The target is a death domain-containing protein from Flavobacteriales.

Target sequence: MQRILLFGWVFVTFVSCRPEPKETASNDIASFEIETADWAKKVAINSKAQALIENWTEFKSLEASFDALFTVVNREDLSLVIEDLIEKQKVLEASAYPQEFDKPQIKGRQKMFKTFILKVKGDLYYRLDVQPAVKEMISAYNAFRNQFNIMVNNTLDTKLILEQ

Starting nanobody binder, numbered sequentially like the target: QVQLVESGGALVQPGGSLRLSCAASGFTGGILLYRWYRQAPGKEREWVAGMLRNGTRRSYEDSVKGRFTISRDDARNTVYLQMNSLKPEDTAVYYCNVGDYTNYWGQGTQVTVSS

The predicted pose of the binder on its target:
Amino acid sequence: MQRILLFGWVFVTFVSCRPEPKETASNDIASFEIETADWAKKVAINSKAQALIENWTEFKSLEASFDALFTVVNREDLSLVIEDLIEKQKVLEASAYPQEFDKPQIKGRQKMFKTFILKVKGDLYYRLDVQPAVKEMISAYNAFRNQFNIMVNNTLDTKLILEQ
Amino acid sequence: QVQLVESGGALVQPGGSLRLSCAASGFTGGILLYRWYRQAPGKEREWVAGMLRNGTRRSYEDSVKGRFTISRDDARNTVYLQMNSLKPEDTAVYYCNVGDYTNYWGQGTQVTVSS
Repeated sequence: MQRILLFGWVFVTFVSCRPEPKETASNDIASFEIETADWAKKVAINSKAQALIENWTEFKSLEASFDALFTVVNREDLSLVIEDLIEKQKVLEASAYPQEFDKPQIKGRQKMFKTFILKVKGDLYYRLDVQPAVKEMISAYNAFRNQFNIMVNNTLDTKLILEQ
Repeated sequence: QVQLVESGGALVQPGGSLRLSCAASGFTGGILLYRWYRQAPGKEREWVAGMLRNGTRRSYEDSVKGRFTISRDDARNTVYLQMNSLKPEDTAVYYCNVGDYTNYWGQGTQVTVSS
């Protein structure tokens, strides 16, 4: 319908019916449409697991990029973060995992996180509401972080298991 | 107190170049996201370019792609906007924005492109 708004002569001649200047001026208002206040905060990694991660540069790089998610205000910001997370995920997959975390449980959580990163990218591309997929991505990221805690507790303190 | 100071705005002829700087101070944690915005007279503020601190990816508004480059110097806590092939339409106050869970704005620097 808009493609036939005005006949080609009027549109070609730049008659003063170009609303785009007003639309351009309002694009910044639309850019503040992403609310982040109800997004879950990242799960803490306990001191035992943190010690094992401290030299895992690729995970720390991914973590820094994920933290930027909470500063986004528009879809351009979100797209920037998502594309960086995709890159950082590929680097993480190819990295040397700490021996304690080179396990199917860790890699399974990582793959689930990657899945939801890609879902957010798809929702951005198709101009869909990104809030559901972003919240699932945060949940998957937190499950991934918490898996480090689970692995360390199972390895270092079997008395918690025995008391059950 | 967090402060952002933009500099480098000037009067320049069409086709000219400028480099804007945004010096950040008062941050105790890491800056996560850098952005440049601009506001032309009588218009609302618009996004121009963005980059993550921890990344190589840069993003640009379509009208500046290929002409503007965002970059940073982590040692100086400074973000830059290199503007080439400037056009009269680029005339605006340019604002730096950085985020570390809170969004902070600079005071702006005036860029005027006129013959």

Every structure and outcome here is a computed prediction, and none has been measured in a lab.

What do the binder substitutions Met51→Phe, Leu52→Val and Arg57→Glu in CDR2 do to the starting template? Met51 grazes target Leu80, Leu52 rests on target Leu80, Val81 and Asp84, and Arg57 lies against target Leu80 and Glu83.

Result: The variant is predicted to bind worse. Phe51 and Glu57 only graze target Leu80, and Val52 misses target Val81. A shorter hydrophobic side chain and a negative charge near an acidic helix could each be responsible.

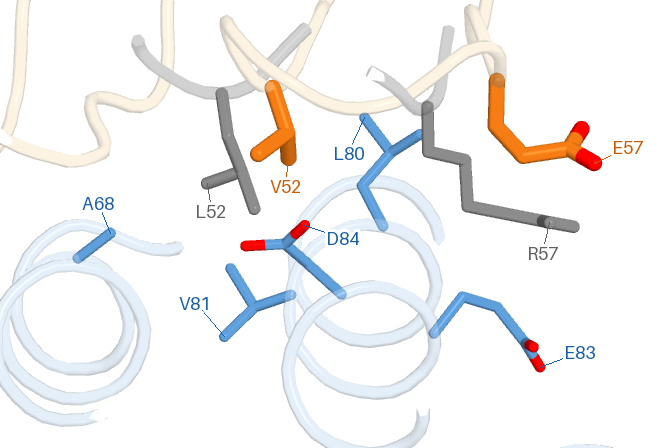
Leu52→Val and Arg57→Glu near target Leu80, Val81, Glu83 and Asp84, with old side chains gray, new ones orange and target residues blue. Only one of the repeated predictions is pictured each time, with dashes for its possible hydrogen bonds; the text counts only contacts that most of the models share.

How does the template respond to Leu32→Ile and Leu33→Val in CDR1, with Thr56→Ser in CDR2? Leu32 touches target Asp67, Ala68 and Thr71, Leu33 touches target Asp77, and Thr56 has no steady partner.

Result: These substitutions are predicted to destabilize the complex greatly, and no reliable binding arrangement emerges. Side chains that branch next to the backbone may fit CDR1 poorly, though no single substitution can be blamed.

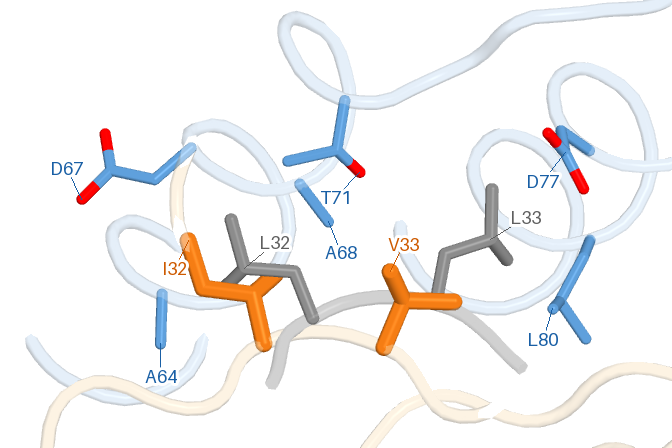
Leu32→Ile and Leu33→Val near target Asp67, Ala68, Thr71 and Asp77.

What happens with Leu52→Tyr alone? The leucine sits against Leu80, Val81 and Asp84 on a target helix.

Result: Binding is predicted to weaken sharply, and the nanobody cannot be placed with confidence. The site probably suits leucine's size and shape, leaving too little room for an aromatic ring with a polar tip.

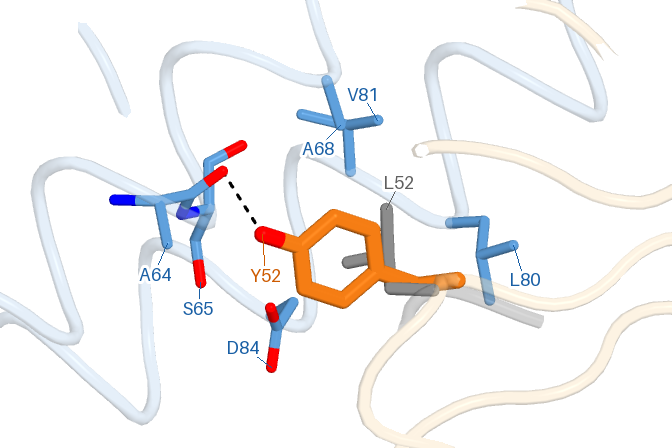
Leu52→Tyr near target Leu80, Val81 and Asp84.

How does Leu32→Arg fare? The leucine contacts target Asp67, Ala68 and Thr71.

Result: This substitution is expected to hurt. Arg32 forms a salt bridge with target Asp67 and still touches target Ala68, but loses target Thr71. Binder Asn54 also leaves target Ala64, and binder Arg57 leaves target Leu80. An exposed charge pair apparently does not repay the lost packing.

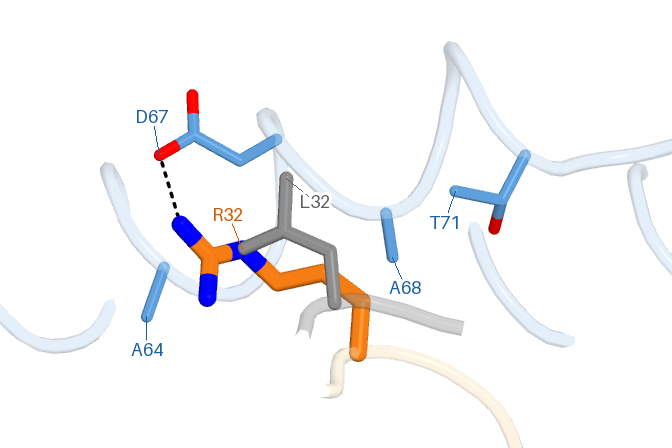
Leu32→Arg near target Asp67, Ala68 and Thr71.

What is the effect of Gly99→Lys in CDR3? The glycine makes only glancing contact with target Thr71.

Result: The variant is predicted to bind much better and becomes the template. Lys99 lies against target Thr71 and hydrogen-bonds to target Thr36 and the backbone of target Val72. Binder Arg35 gains contact with target Val73 and binder Ser59 with target Leu80, while binder Leu32 and Asn54 lose some contacts. Lysine's length probably lets it reach polar loop groups that glycine leaves unused.

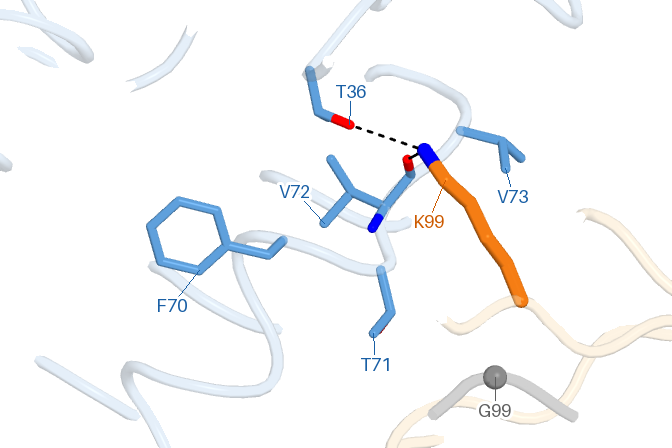
Gly99→Lys near target Thr36, Thr71 and Val72.

What follows from Gly50→Ala, Leu52→Pro and Arg58→Glu in CDR2? Gly50 and Arg58 skim target Leu80, while Leu52 contacts target Leu80, Val81 and Asp84.

Result: The combination is expected to hurt badly, and the prediction settles on no convincing complex. Proline may distort the backbone as well as remove leucine's packing, alanine may crowd the interface, and glutamate adds negative charge near an acidic surface. Their effects cannot be separated.

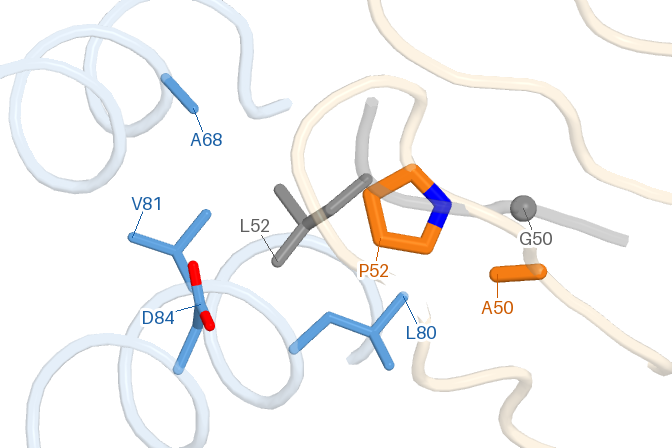
Leu52→Pro and Gly50→Ala near target Leu80, Val81 and Asp84.

How does the template take Gly50→Lys alone? This CDR2 glycine lies just within reach of target Leu80.

Result: Lysine here is predicted to destabilize the complex severely, leaving no dependable docking position. Although target Glu76 and Asp77 are nearby, there may be little space for a side chain where the helix passes over the nanobody.

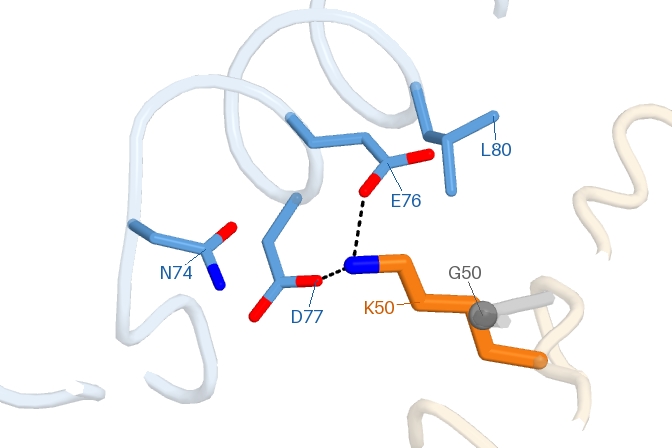
Gly50→Lys near target Glu76, Asp77 and Leu80.

What does Leu33→Ile do by itself? In the current template, Leu33 touches target Val72 and Asp77.

Result: Predicted binding is essentially unchanged, and the template stays. Ile33 keeps the same partners, and binder Lys99 picks up contact with target Val73. The site seems to accept either hydrophobic shape, so branching near the backbone is not in itself a problem at binder position 33.

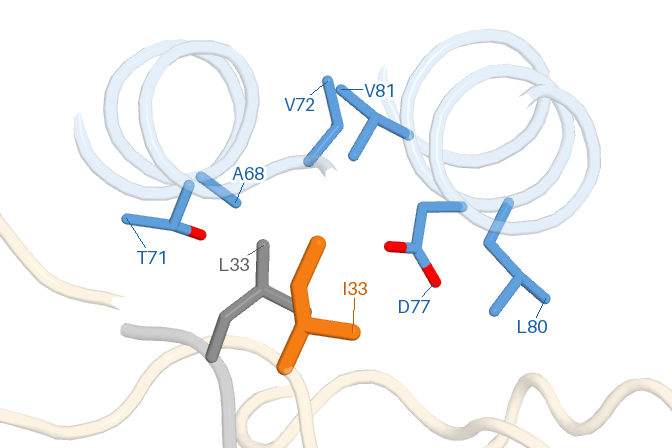
Leu33→Ile near target Val72 and Asp77.

What if Leu33→Ile comes with Tyr34→Met in CDR1 and Asn54→Ser in CDR2? Leu33 contacts target Val72 and Asp77, Tyr34 has no consistent target contact, and Asn54 brushes target Ala64 and Lys88.

Result: The variant is predicted to bind about as well as the template, which is retained. Ile33 preserves leucine's contacts, Met34 stays off the target, and Ser54 hydrogen-bonds to target Asp84. Binder Arg57 gains a salt bridge to that aspartate, and binder Leu32 regains target Thr71. The contacts do not explain why these additions bring no benefit.

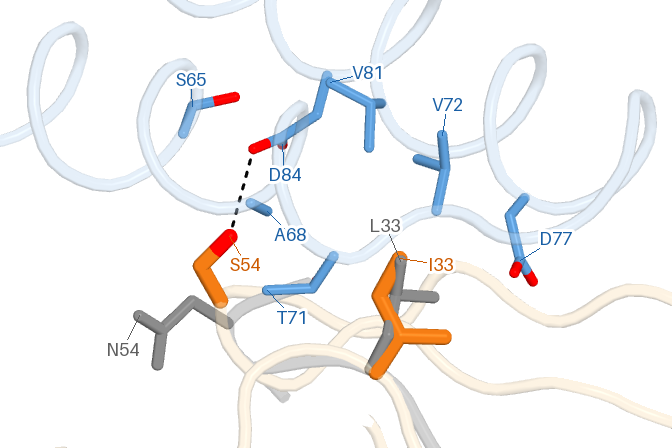
Leu33→Ile and Asn54→Ser near target Val72, Asp77 and Asp84, with the old binder laid onto the new pose.

How do Leu32→Tyr and Leu33→Ile fare alongside Asn103→Gln in CDR3? Leu32 touches target Asp67 and Ala68, Leu33 touches target Val72 and Asp77, and Asn103 just reaches target Val73.

Result: Together they are predicted to strengthen binding, and all three enter the template. Tyr32 covers target Thr71 as well as Asp67 and Ala68, Ile33 holds the same contacts, and Gln103 settles against target Val73. Since Leu33→Ile is neutral alone, the gain plausibly comes from the broad ring, the longer amide or both.

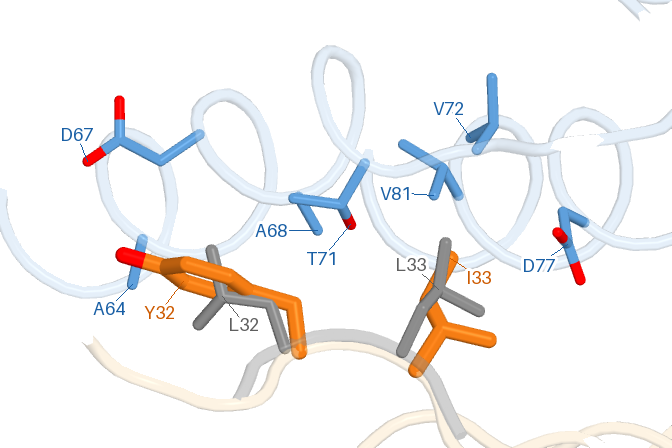
Leu33→Ile and Leu32→Tyr near target Asp67, Ala68, Thr71, Val72 and Asp77.

What comes of Tyr32→Gln and Arg57→Ile, with Asp100→Ser in CDR3? Tyr32 spans target Asp67, Ala68 and Thr71. Arg57 touches target Glu83 and forms a salt bridge with target Glu87, while Asp100 grazes target Phe70 and Thr71.

Result: A large weakening of binding is predicted. Gln32 loses target Asp67, and Ser100 only skims target Thr71. Ile57 rests against target Leu80, Glu83 and Asp84 but cannot form a salt bridge. Losing the ring and the positive charge may outweigh a new hydrogen bond from binder Tyr37 to target Asn74.

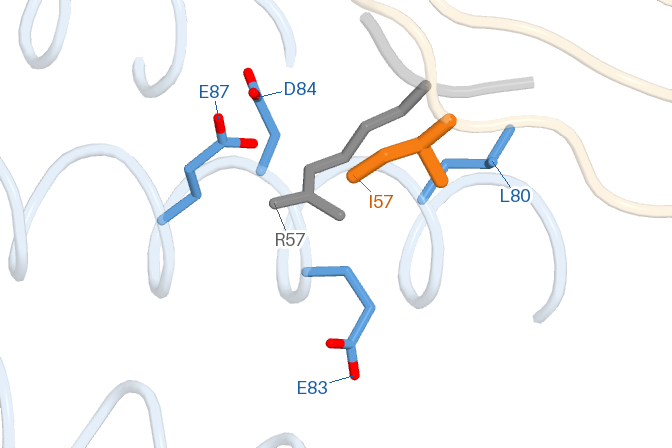
Arg57→Ile near target Leu80, Glu83, Asp84 and Glu87.

What happens with Tyr32→His, Arg35→Ile and Arg57→Trp? Tyr32 contacts target Asp67, Ala68 and Thr71, and Arg57 contacts target Glu83 and pairs with Glu87. Arg35, in CDR1, touches target Val73, hydrogen-bonds to the backbone of target Thr71 and forms a salt bridge with target Asp77.

Result: This variant is predicted to bind far worse. His32 misses target Asp67, Ile35 hardly reaches target Asp77 and Leu80, and binder Ile33 loses its contacts. Trp57 lies against target Glu83 and Asp84, with a backbone hydrogen bond to the latter. Both arginine salt bridges are gone, a likely cost on so acidic a surface, despite new hydrogen bonds from binder Tyr37 and Trp47.

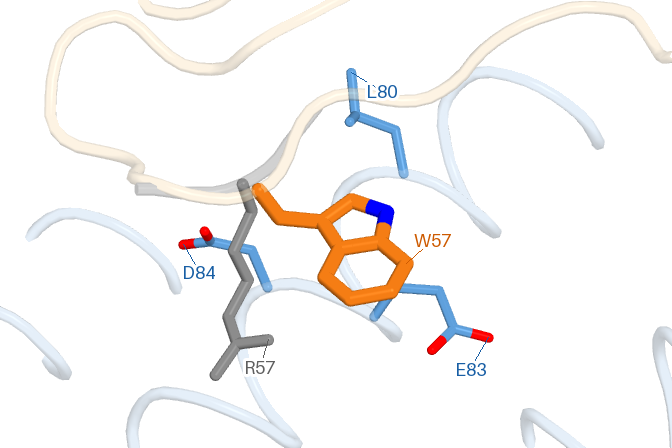
Arg57→Trp near target Leu80, Glu83 and Asp84, with the old binder laid onto the new pose.

How does Ser59→Ala in CDR2 affect the complex? The serine rests against target Leu80.

Result: The substitution is expected to make little difference and is not carried forward. Ala59 makes the same contact, suggesting that a small side chain is enough here and the hydroxyl is dispensable.

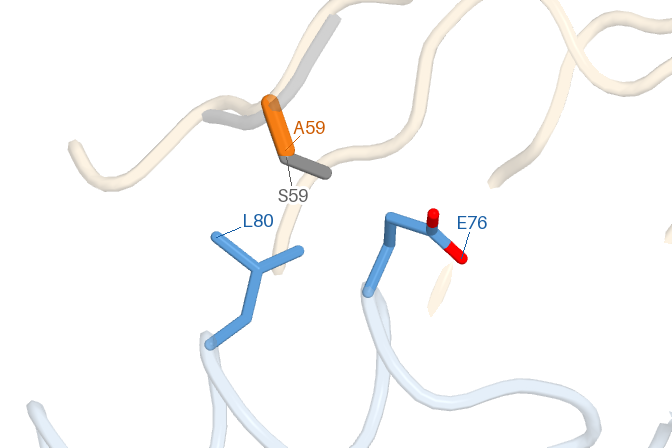
Ser59→Ala near target Glu76 and Leu80.

What do Gly30→Pro in CDR1 and Arg53→Leu and Arg58→Thr in CDR2 do? Gly30 and Arg53 have no steady target partners, and Arg58 only brushes target Leu80.

Result: The set is predicted to stabilize the complex, and this variant becomes the template. Pro30 and Leu53 remain off the target, and Thr58 still just brushes target Leu80. Binder Arg57 gains contact with that leucine, while binder Tyr32 loses target Thr71. These contacts do not account for the gain, which could reflect altered loop shape or stiffness.

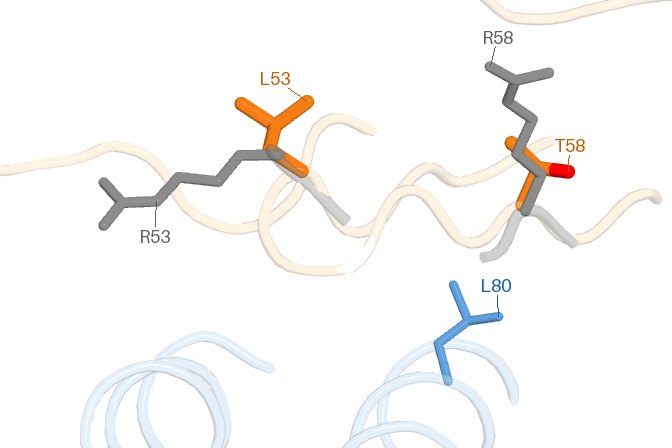
Arg58→Thr and Arg53→Leu, shown with target Leu80.

How does the template handle Arg35→Ser, Arg57→Lys and Asp100→Asn? Arg35 engages target Thr71, Val73 and Asp77. Arg57 now lies along target Leu80 and Glu83 and forms salt bridges with target Asp84 and Glu87. Asp100 skims target Phe70 and Thr71.

Result: The substitutions are expected to hurt greatly. Ser35 scarcely reaches target Asp77, and Asn100 only grazes target Thr71. Lys57 keeps the salt bridge to target Glu87 but loses the one to Asp84. Binder Lys99 also loses its hydrogen bonds to target Thr36 and Val72. Arg35 may help organize this neighboring network, although its role is not isolated.

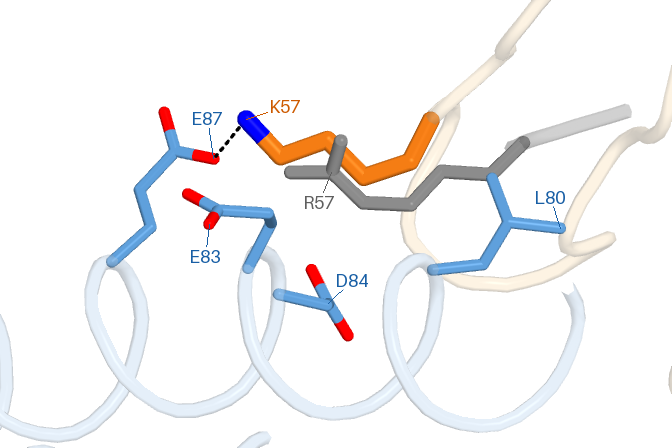
Arg57→Lys near target Leu80, Glu83, Asp84 and Glu87.

What is the effect of Tyr32→Asn and Arg57→His, with Asn97→Ile in CDR3? Tyr32 touches target Asp67 and Ala68, Arg57 contacts target Leu80 and Glu83 and pairs with Asp84 and Glu87, and Asn97 grazes target Val73.

Result: Binding is predicted to weaken, and the nanobody shifts on the target. Asn32 hydrogen-bonds to target Thr71 but loses Asp67, and Ile97 has no steady partner. His57 hydrogen-bonds to target Glu87, while both it and binder Ser59 are out of contact with target Leu80. A mostly neutral histidine is probably a poor replacement for arginine among these acids, though the other substitutions may contribute.

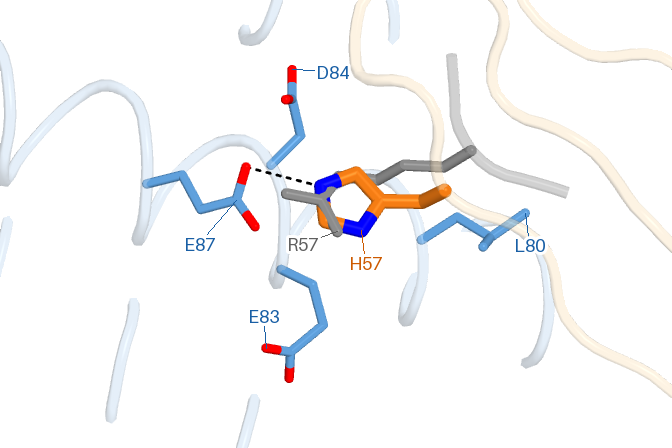
Arg57→His near target Leu80, Glu83, Asp84 and Glu87.

What follows from Leu52→Val, Ser59→Phe and Lys99→Ile? Leu52 contacts target Leu80, Val81 and Asp84, and Ser59 touches target Leu80. Lys99 lies against target Thr71 and Val73 and hydrogen-bonds to target Thr36 and the Val72 backbone.

Result: The variant is predicted to bind much worse, with no trustworthy placement on the target. Isoleucine's side chain cannot make lysine's hydrogen bonds, valine has less reach than leucine, and phenylalanine may crowd target Leu80. Any of these could contribute.

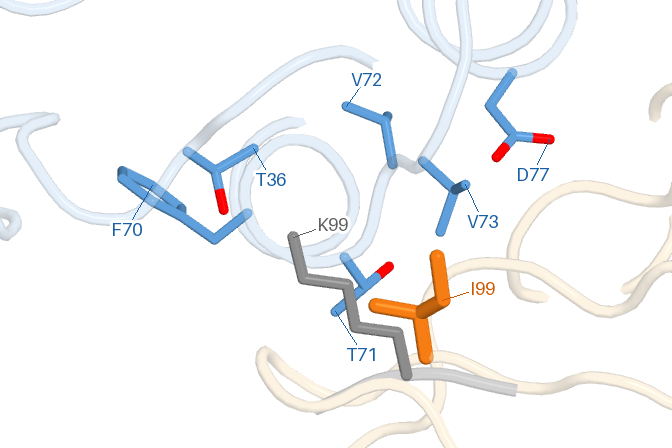
Lys99→Ile near target Thr36, Thr71, Val72 and Val73, with the variant laid onto the template's pose.

The best design overall carries Gly30→Pro, Leu32→Tyr, Leu33→Ile, Arg53→Leu, Arg58→Thr, Gly99→Lys and Asn103→Gln. It is predicted to bind far better than the starting nanobody, with a confidently modelled interface.

Final sequence: QVQLVESGGALVQPGGSLRLSCAASGFTGPIYIYRWYRQAPGKEREWVAGMLLNGTRTSYEDSVKGRFTISRDDARNTVYLQMNSLKPEDTAVYYCNVKDYTQYWGQGTQVTVSS

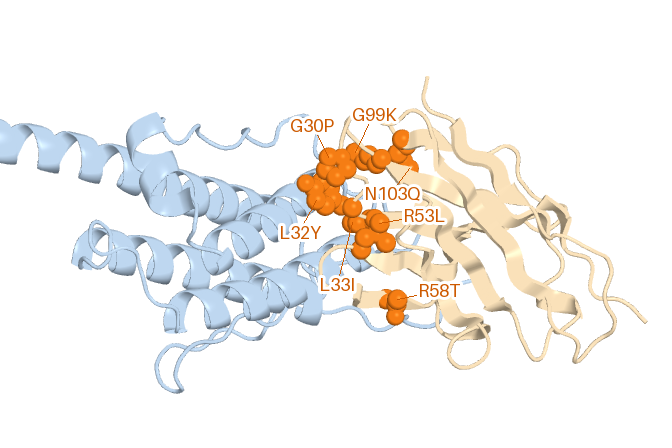
The whole final complex, with the target pale blue, the binder pale orange and side chains that differ from the start as orange spheres.

Against this target, the predictions favor long polar side chains reaching its loops and acidic residues, supported by closely fitted hydrophobic ones. Binder Lys99, which hydrogen-bonds to target Thr36 and the Val72 backbone, has the clearest support. Binder Arg35 pairs with target Asp77, and binder Arg57 with target Asp84 and Glu87. Every variant replacing either arginine is predicted to bind worse, though always with other substitutions present.

For packing, the predictions favor binder Leu52 against target Leu80 and Val81, leucine or isoleucine at binder position 33, and serine or alanine at 59, with framework Trp47 resting on target Glu76. Binder Tyr32, over target Asp67 and Ala68, and binder Gln103, which ends up touching target Val73 and hydrogen-bonding to target Glu33, are favored as part of a group. So are binder Pro30, Leu53 and Thr58.

The predictions argue against a large side chain at binder position 50, reshaping Leu52, removing the positive charges at 35, 57 and 99, or giving up packing at 32 for a salt bridge.